# Side-chain choices for a minibinder against a Flavobacteriaceae ATPase

The target is an ATPase from a Flavobacteriaceae bacterium, possibly a single domain of it: MFVDGVCGMCEKRIESNCLATKGIKLADWNKENRMLKVIFNEKKISLEQIHKKIASIGHDTKLETAPDEAYNNLYMCCKYRDEEVVKNHQ

The starting design is a 68-residue minibinder: MEEFMEGMPEEARPIFRDFMRDVLKDDDTQVQDDSVPPGQALSVNSPATRRLMYMIAREKILKLLRRR

Co-folded model of the target and the binder:
Amino acid sequence: MFVDGVCGMCEKRIESNCLATKGIKLADWNKENRMLKVIFNEKKISLEQIHKKIASIGHDTKLETAPDEAYNNLYMCCKYRDEEVVKNHQ
Amino acid sequence: MEEFMEGMPEEARPIFRDFMRDVLKDDDTQVQDDSVPPGQALSVNSPATRRLMYMIAREKILKLLRRR
Repeated sequence: MFVDGVCGMCEKRIESNCLATKGIKLADWNKENRMLKVIFNEKKISLEQIHKKIASIGHDTKLETAPDEAYNNLYMCCKYRDEEVVKNHQ
Repeated sequence: MEEFMEGMPEEARPIFRDFMRDVLKDDDTQVQDDSVPPGQALSVNSPATRRLMYMIAREKILKLLRRR
């Protein structure tokens, strides 16, 4: 699933928050293509809830937009909505 | 399982084996991958899906060991 982000700090943030979430067994975010792979227990957490959890920590998905407040709390190097930040981490 | 441990460092093999044993014993396990639409997930019930889970777990564990 697409999860917007920039750098290795984003990767650690996304993956650590996923693993702290009950029902998620594995999370692997690739900063090169911004795709997240997850293995999870569907009785403990739904895919919809995974999208909402990730958005709640400030990262847009294809199905859920991060609230501006959560996005604004990201470190400057994780500001994926800012074209200059994305360009500088190529 | 043995086919996915080929080329894997010896330190990674028990980690991979224990993780996959836990994943495969849980009938409620699903996977979301790049090849699947964002609103869908694949069930552990399919042999093809189980192979995908093996590949994902192998890649993740090797990635973690390469970093630290």

The site centres on two target strands, K25 to W29 and M35 to N41, flanked by helices and loops. The binder pairs a short strand with target V38 and F40 and lays two helices across the neighbouring surface. All structures and binding effects here are computed rather than measured, so they may be mistaken. Each candidate is compared with the baseline, the best design so far, and substitutions always refer to the binder.

## The loops flanking the binder strand

The first candidate, D34P, replaces a loop aspartate that rests on target M35 and forms a salt bridge with target K37. Computed binding goes up, and D34P enters the baseline. The proline packs against both residues, while binder Q32 gains a hydrogen bond to the backbone of target M1. A stiffer loop may outweigh the salt bridges to target K37 lost here and at binder D33.

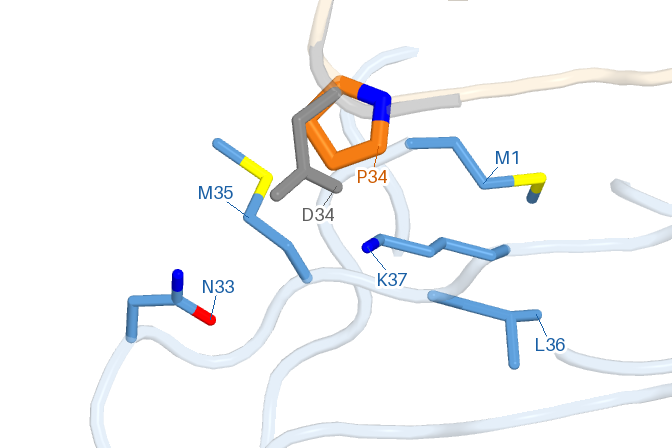
D34P beside target M35 and K37, with the old side chain gray, the new one orange and target residues blue. These views use one predicted model apiece and draw its polar contacts as dashes; only those that persist from model to model count as bonds in the text.

In D28N/R67S, binder D28 has a backbone hydrogen bond to target E42, sits near its negative charge and touches target K43; binder R67 pairs with target E11. Predicted binding is improved, and both substitutions are kept. The asparagine preserves the backbone bond and packing, while the serine makes no lasting contact. Relief of charge repulsion is a plausible cause, though neither change is tested alone.

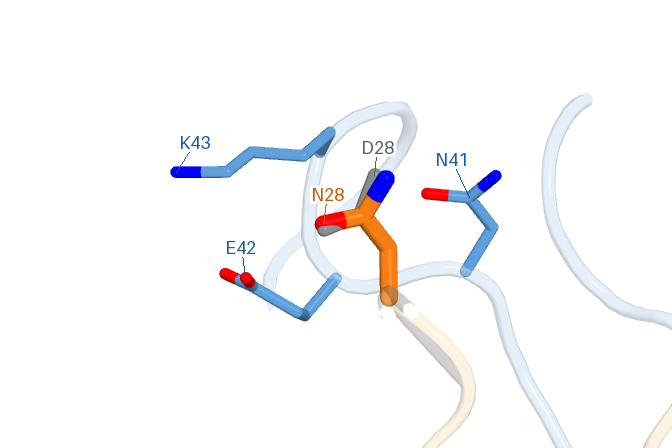
D28N with target N41, E42 and K43.

## Around target K25

T29K alters a strand threonine that hydrogen-bonds to target K25. Computed binding falls sharply, and no reliable bound arrangement emerges. A long, positive side chain probably suits this spot beside a target lysine poorly.

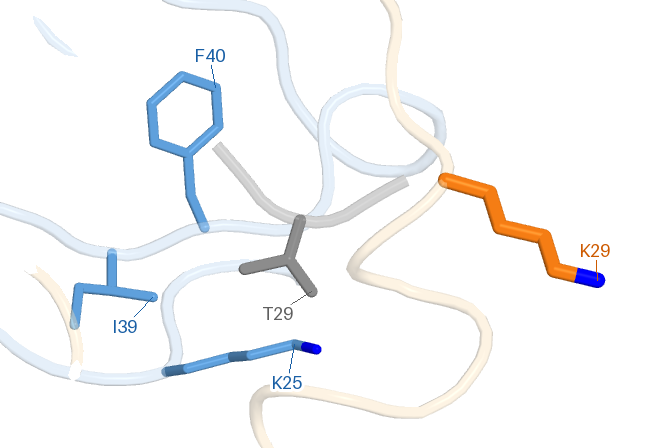
T29K overlaid on the baseline pose, near target K25, I39 and F40.

F19Y adds a hydroxyl to a ring in the first helix that lies against target K25 and L26. The substitution is predicted to be very damaging. The tyrosine still touches target L26, but trades packing on target K25 for a hydrogen bond to its backbone. That bond may not repay the cost of taking a hydroxyl out of water.

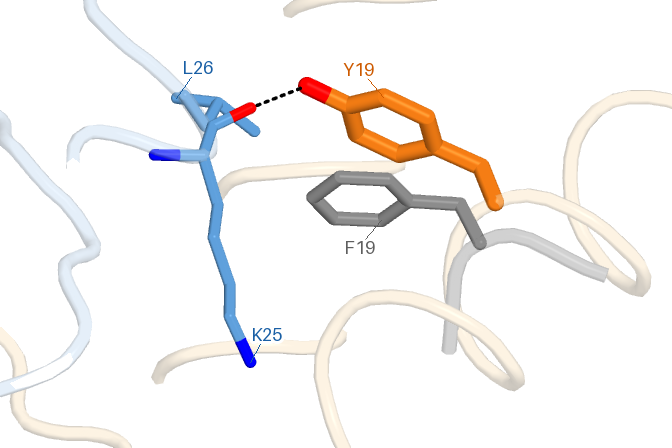
F19Y against target K25 and L26.

## The strand's end and the following loop

Q40N shortens a loop residue that only grazes target L47. Predicted binding is greatly reduced. The asparagine has no persistent target contact, and binder P38 loses its backbone hydrogen bond to target H51. The effect may be indirect, through the loop's shape.

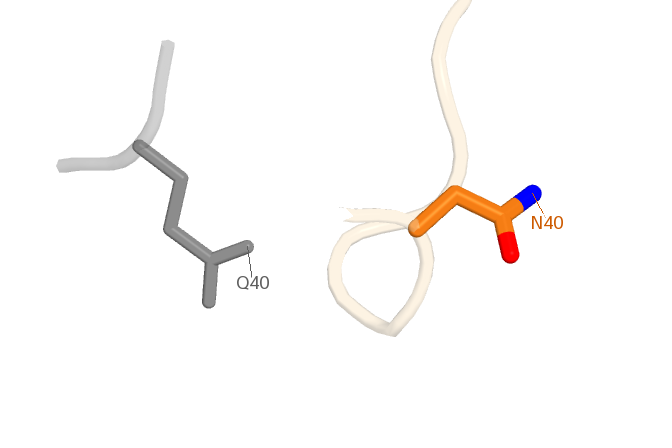
Q40N, with the old binder overlaid on the new pose and no target residue near enough to draw.

Q32H/E59D changes two regions. Binder Q32 hydrogen-bonds to the backbones of target M1 and V38 and packs on target M1 and L47; binder E59 lies near target D28 and pairs with target K37. Computed binding goes down steeply. The histidine keeps the glutamine's contacts, but the shorter aspartate loses its partners. The bond to target H51 also disappears, along with some packing on target I39 and F40. Either substitution could be responsible.

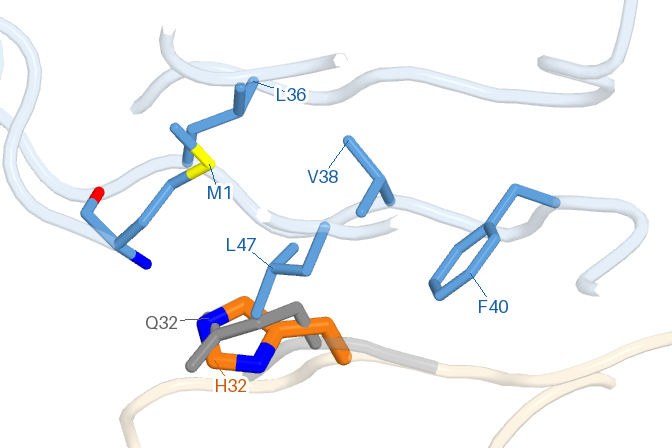
Q32H among target M1, V38, F40 and L47.

## The second helix and the strand beside it

I56F enlarges a helix residue that packs on target L26 and K37. Predicted binding is essentially unchanged, so the baseline keeps isoleucine. The ring additionally reaches target A27, D28, V38 and I39, and binder K60 gains a salt bridge, but binder K63 loses its links to target E15 and W29. Gains and losses may cancel.

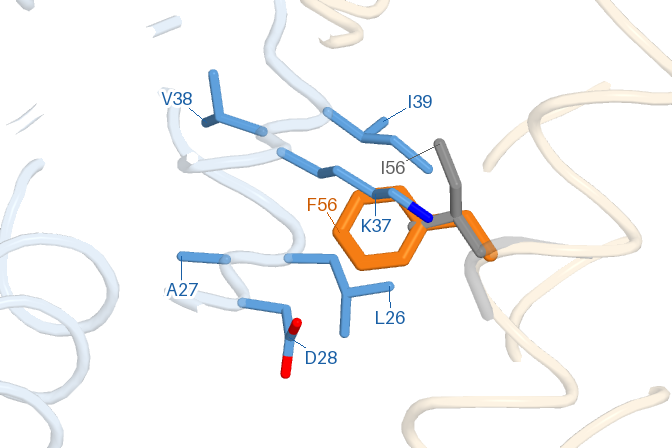
I56F over target L26, A27, D28, K37, V38 and I39.

In V31T/K60D, binder V31 rests on target I39. Binder K60 pairs with target E15, packs on target L26 and D28, and hydrogen-bonds to the backbone of target A27. The combination is predicted to be severely damaging, with no dependable pose. An aspartate facing two target acids is one suspect; a hydroxyl against greasy target I39 is another.

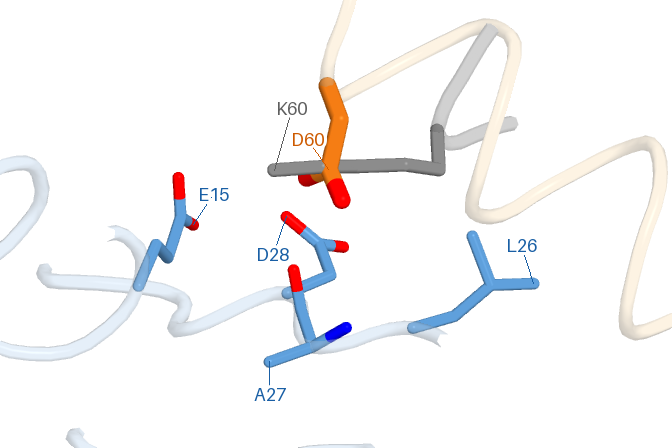
K60D near target E15, L26, A27 and D28.

## The corner at target M1 and L47

Q32K replaces only the glutamine that bonds to target M1 and V38 and touches target L47. Computed binding drops a long way. The lysine preserves strand pairing and packing, but the hydrogen bond to target M1 goes, as do more distant ones to target H51 and W29. A charge may fit this largely nonpolar corner badly.

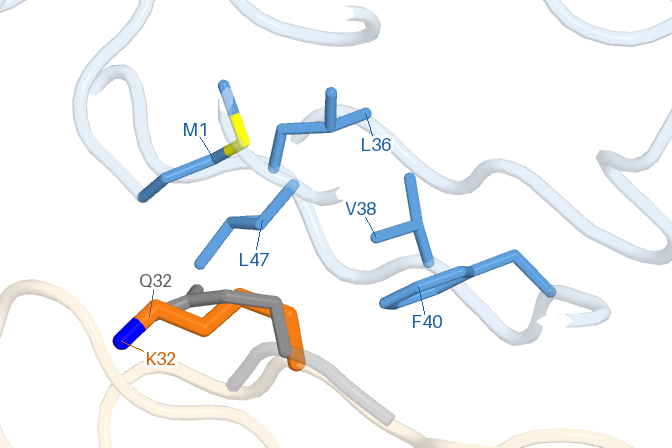
Q32K among target M1, V38, F40 and L47.

Q32W puts a large aromatic in place of the same glutamine, between target M1 and L47. Predicted binding is much reduced. The tryptophan packs on both and keeps the strand pairing, yet the hydrogen bonds to target M1 and H51 vanish. All three candidates altered at position 32 lose the latter bond, suggesting that glutamine helps seat the following loop.

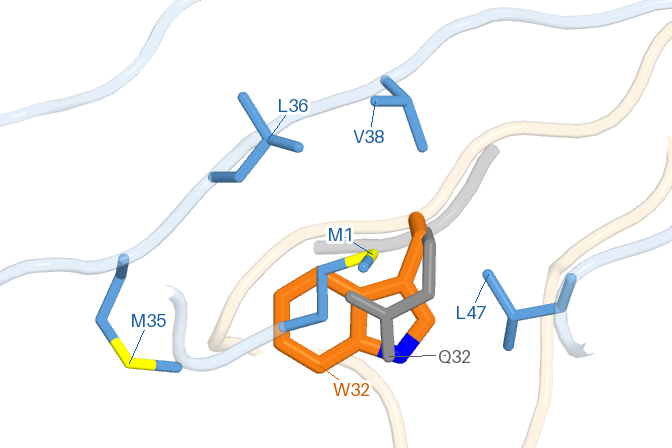
Q32W among target M1, M35, V38 and L47.

## The charged margins

N28L/E59K replaces the asparagine touching target E42 and K43, and the glutamate that lies near target D28 and pairs with target K37. Computed binding goes down heavily, and the model finds no convincing placement. Leucine may suit the polar loop poorly, or the new lysine may repel target K37; the effects cannot be separated.

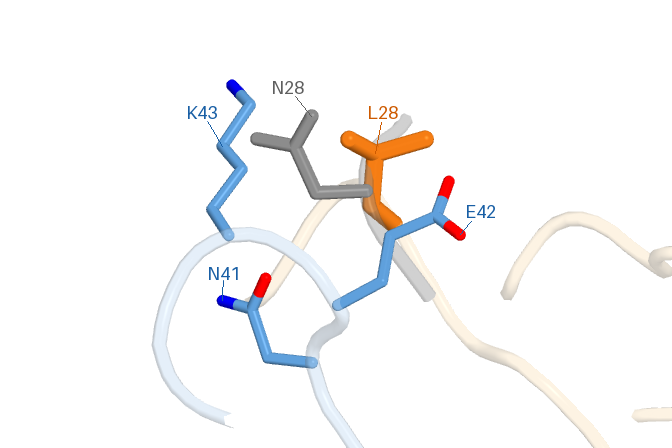
N28L with target N41, E42 and K43.

In D26K/K63N, binder D26 pairs with target K25 and hydrogen-bonds to target N41. Binder K63 bridges to target E11, E15 and D28 and bonds to the backbone of target W29. Predicted binding is drastically reduced, leaving the pose uncertain. Both changes remove complementary charges, so both may contribute.

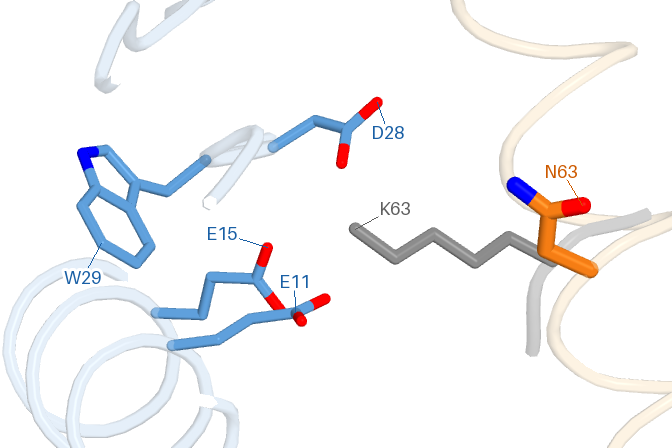
K63N overlaid on the baseline pose, near target E11, E15, D28 and W29.

## Around target F40 and H51

P38A/A57R replaces a proline that packs on target L63 and bonds through its backbone to target H51, plus an alanine that just brushes target L26. The pair is predicted to be highly damaging. The new alanine keeps the hydrogen bond but not the packing. The arginine presses on target L26, while binder D26 and T29 lose their links to target K25. A looser loop or a crowded helix could explain the result.

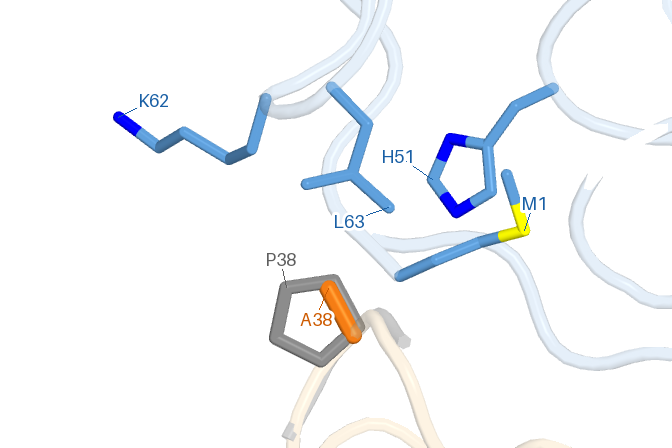
P38A near target M1, H51, K62 and L63.

D33E/A41V enlarges two loop residues: binder D33 has little contact with target M1 and K37, while binder A41 sits against target F40. Computed binding goes far down. The glutamate reaches target K37, but the valine loses steady contact, and the hydrogen bonds to target M1 and H51 are gone. Extra bulk at either position may displace the loop.

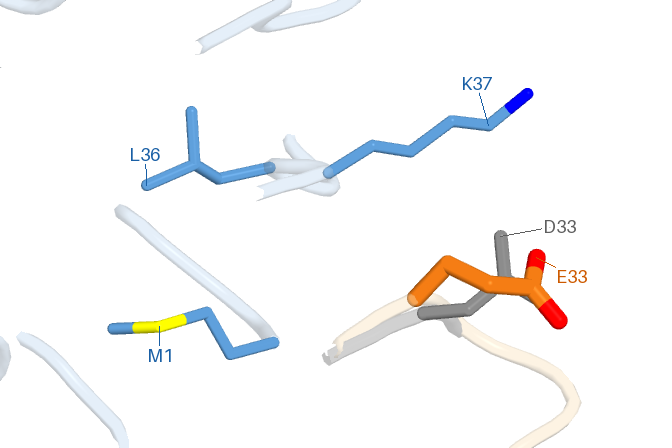
D33E near target M1, L36 and K37.

Q30F replaces a strand glutamine that pairs with the backbone of target F40 and packs on target F40 and E42. The substitution is predicted to be advantageous and joins the baseline. The phenylalanine keeps these contacts, and binder K60 gains a salt bridge to target D28. The ring probably covers target F40 better than a polar amide does.

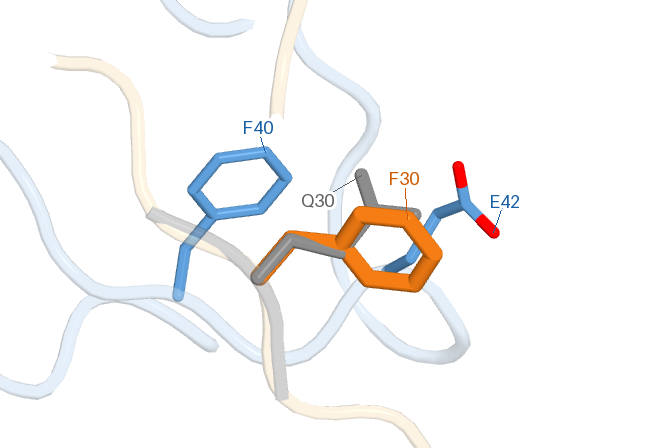
Q30F against target F40 and E42.

P38L changes only the proline that touches target H51 and L63. Predicted binding is strongly reduced. The leucine holds neither contact, and binder K60 loses its bridge to target D28. As with alanine, this suggests that proline's compact, rigid ring matters here.

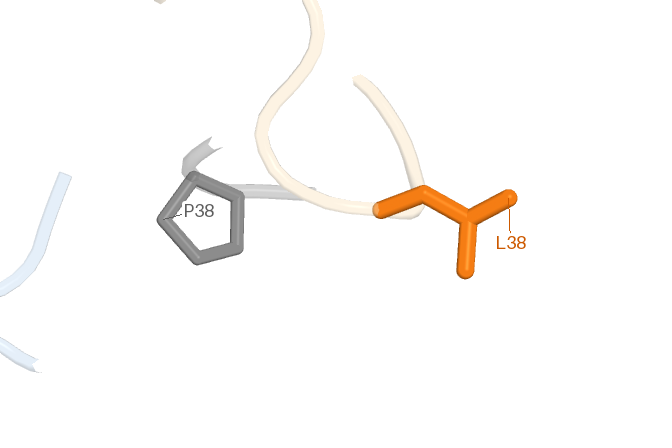
P38L, with the old binder overlaid on the new pose and no target residue near enough to draw.

## What this target asks of a binder

The best design carries D28N/Q30F/D34P/R67S, and its predicted binding is far better than that of the starting design: MEEFMEGMPEEARPIFRDFMRDVLKDDNTFVQDPSVPPGQALSVNSPATRRLMYMIAREKILKLLRSR

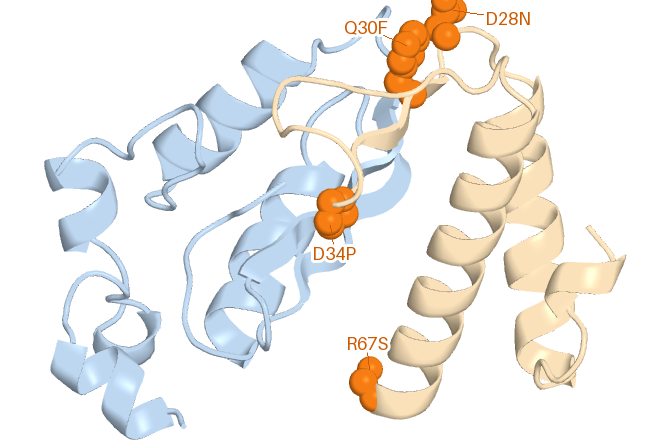
The final complex, with the target pale blue, the binder pale orange and substituted side chains as orange spheres.

The predictions favor a binder strand paired with target V38 and F40, carrying phenylalanine at 30 and glutamine at 32. Around it they favor threonine at 29, prolines at 34 and 38, and glutamine at 40. Nonpolar binder residues F19, V23, V31, M53 and I56 cover the patch around target L26 and I39, with room for phenylalanine at 56 but no predicted benefit.

At the margins, the favored pattern is complementary charge, although the evidence comes from paired substitutions. Binder D26 faces target K25, binder K60 and K63 face the target acids E11, E15 and D28, and neutral binder N28 sits beside target E42. The predictions argue against lysine at 29, a hydroxyl on the ring at 19, lysine or tryptophan at 32, and changes that pull the loop away from target H51 and L63.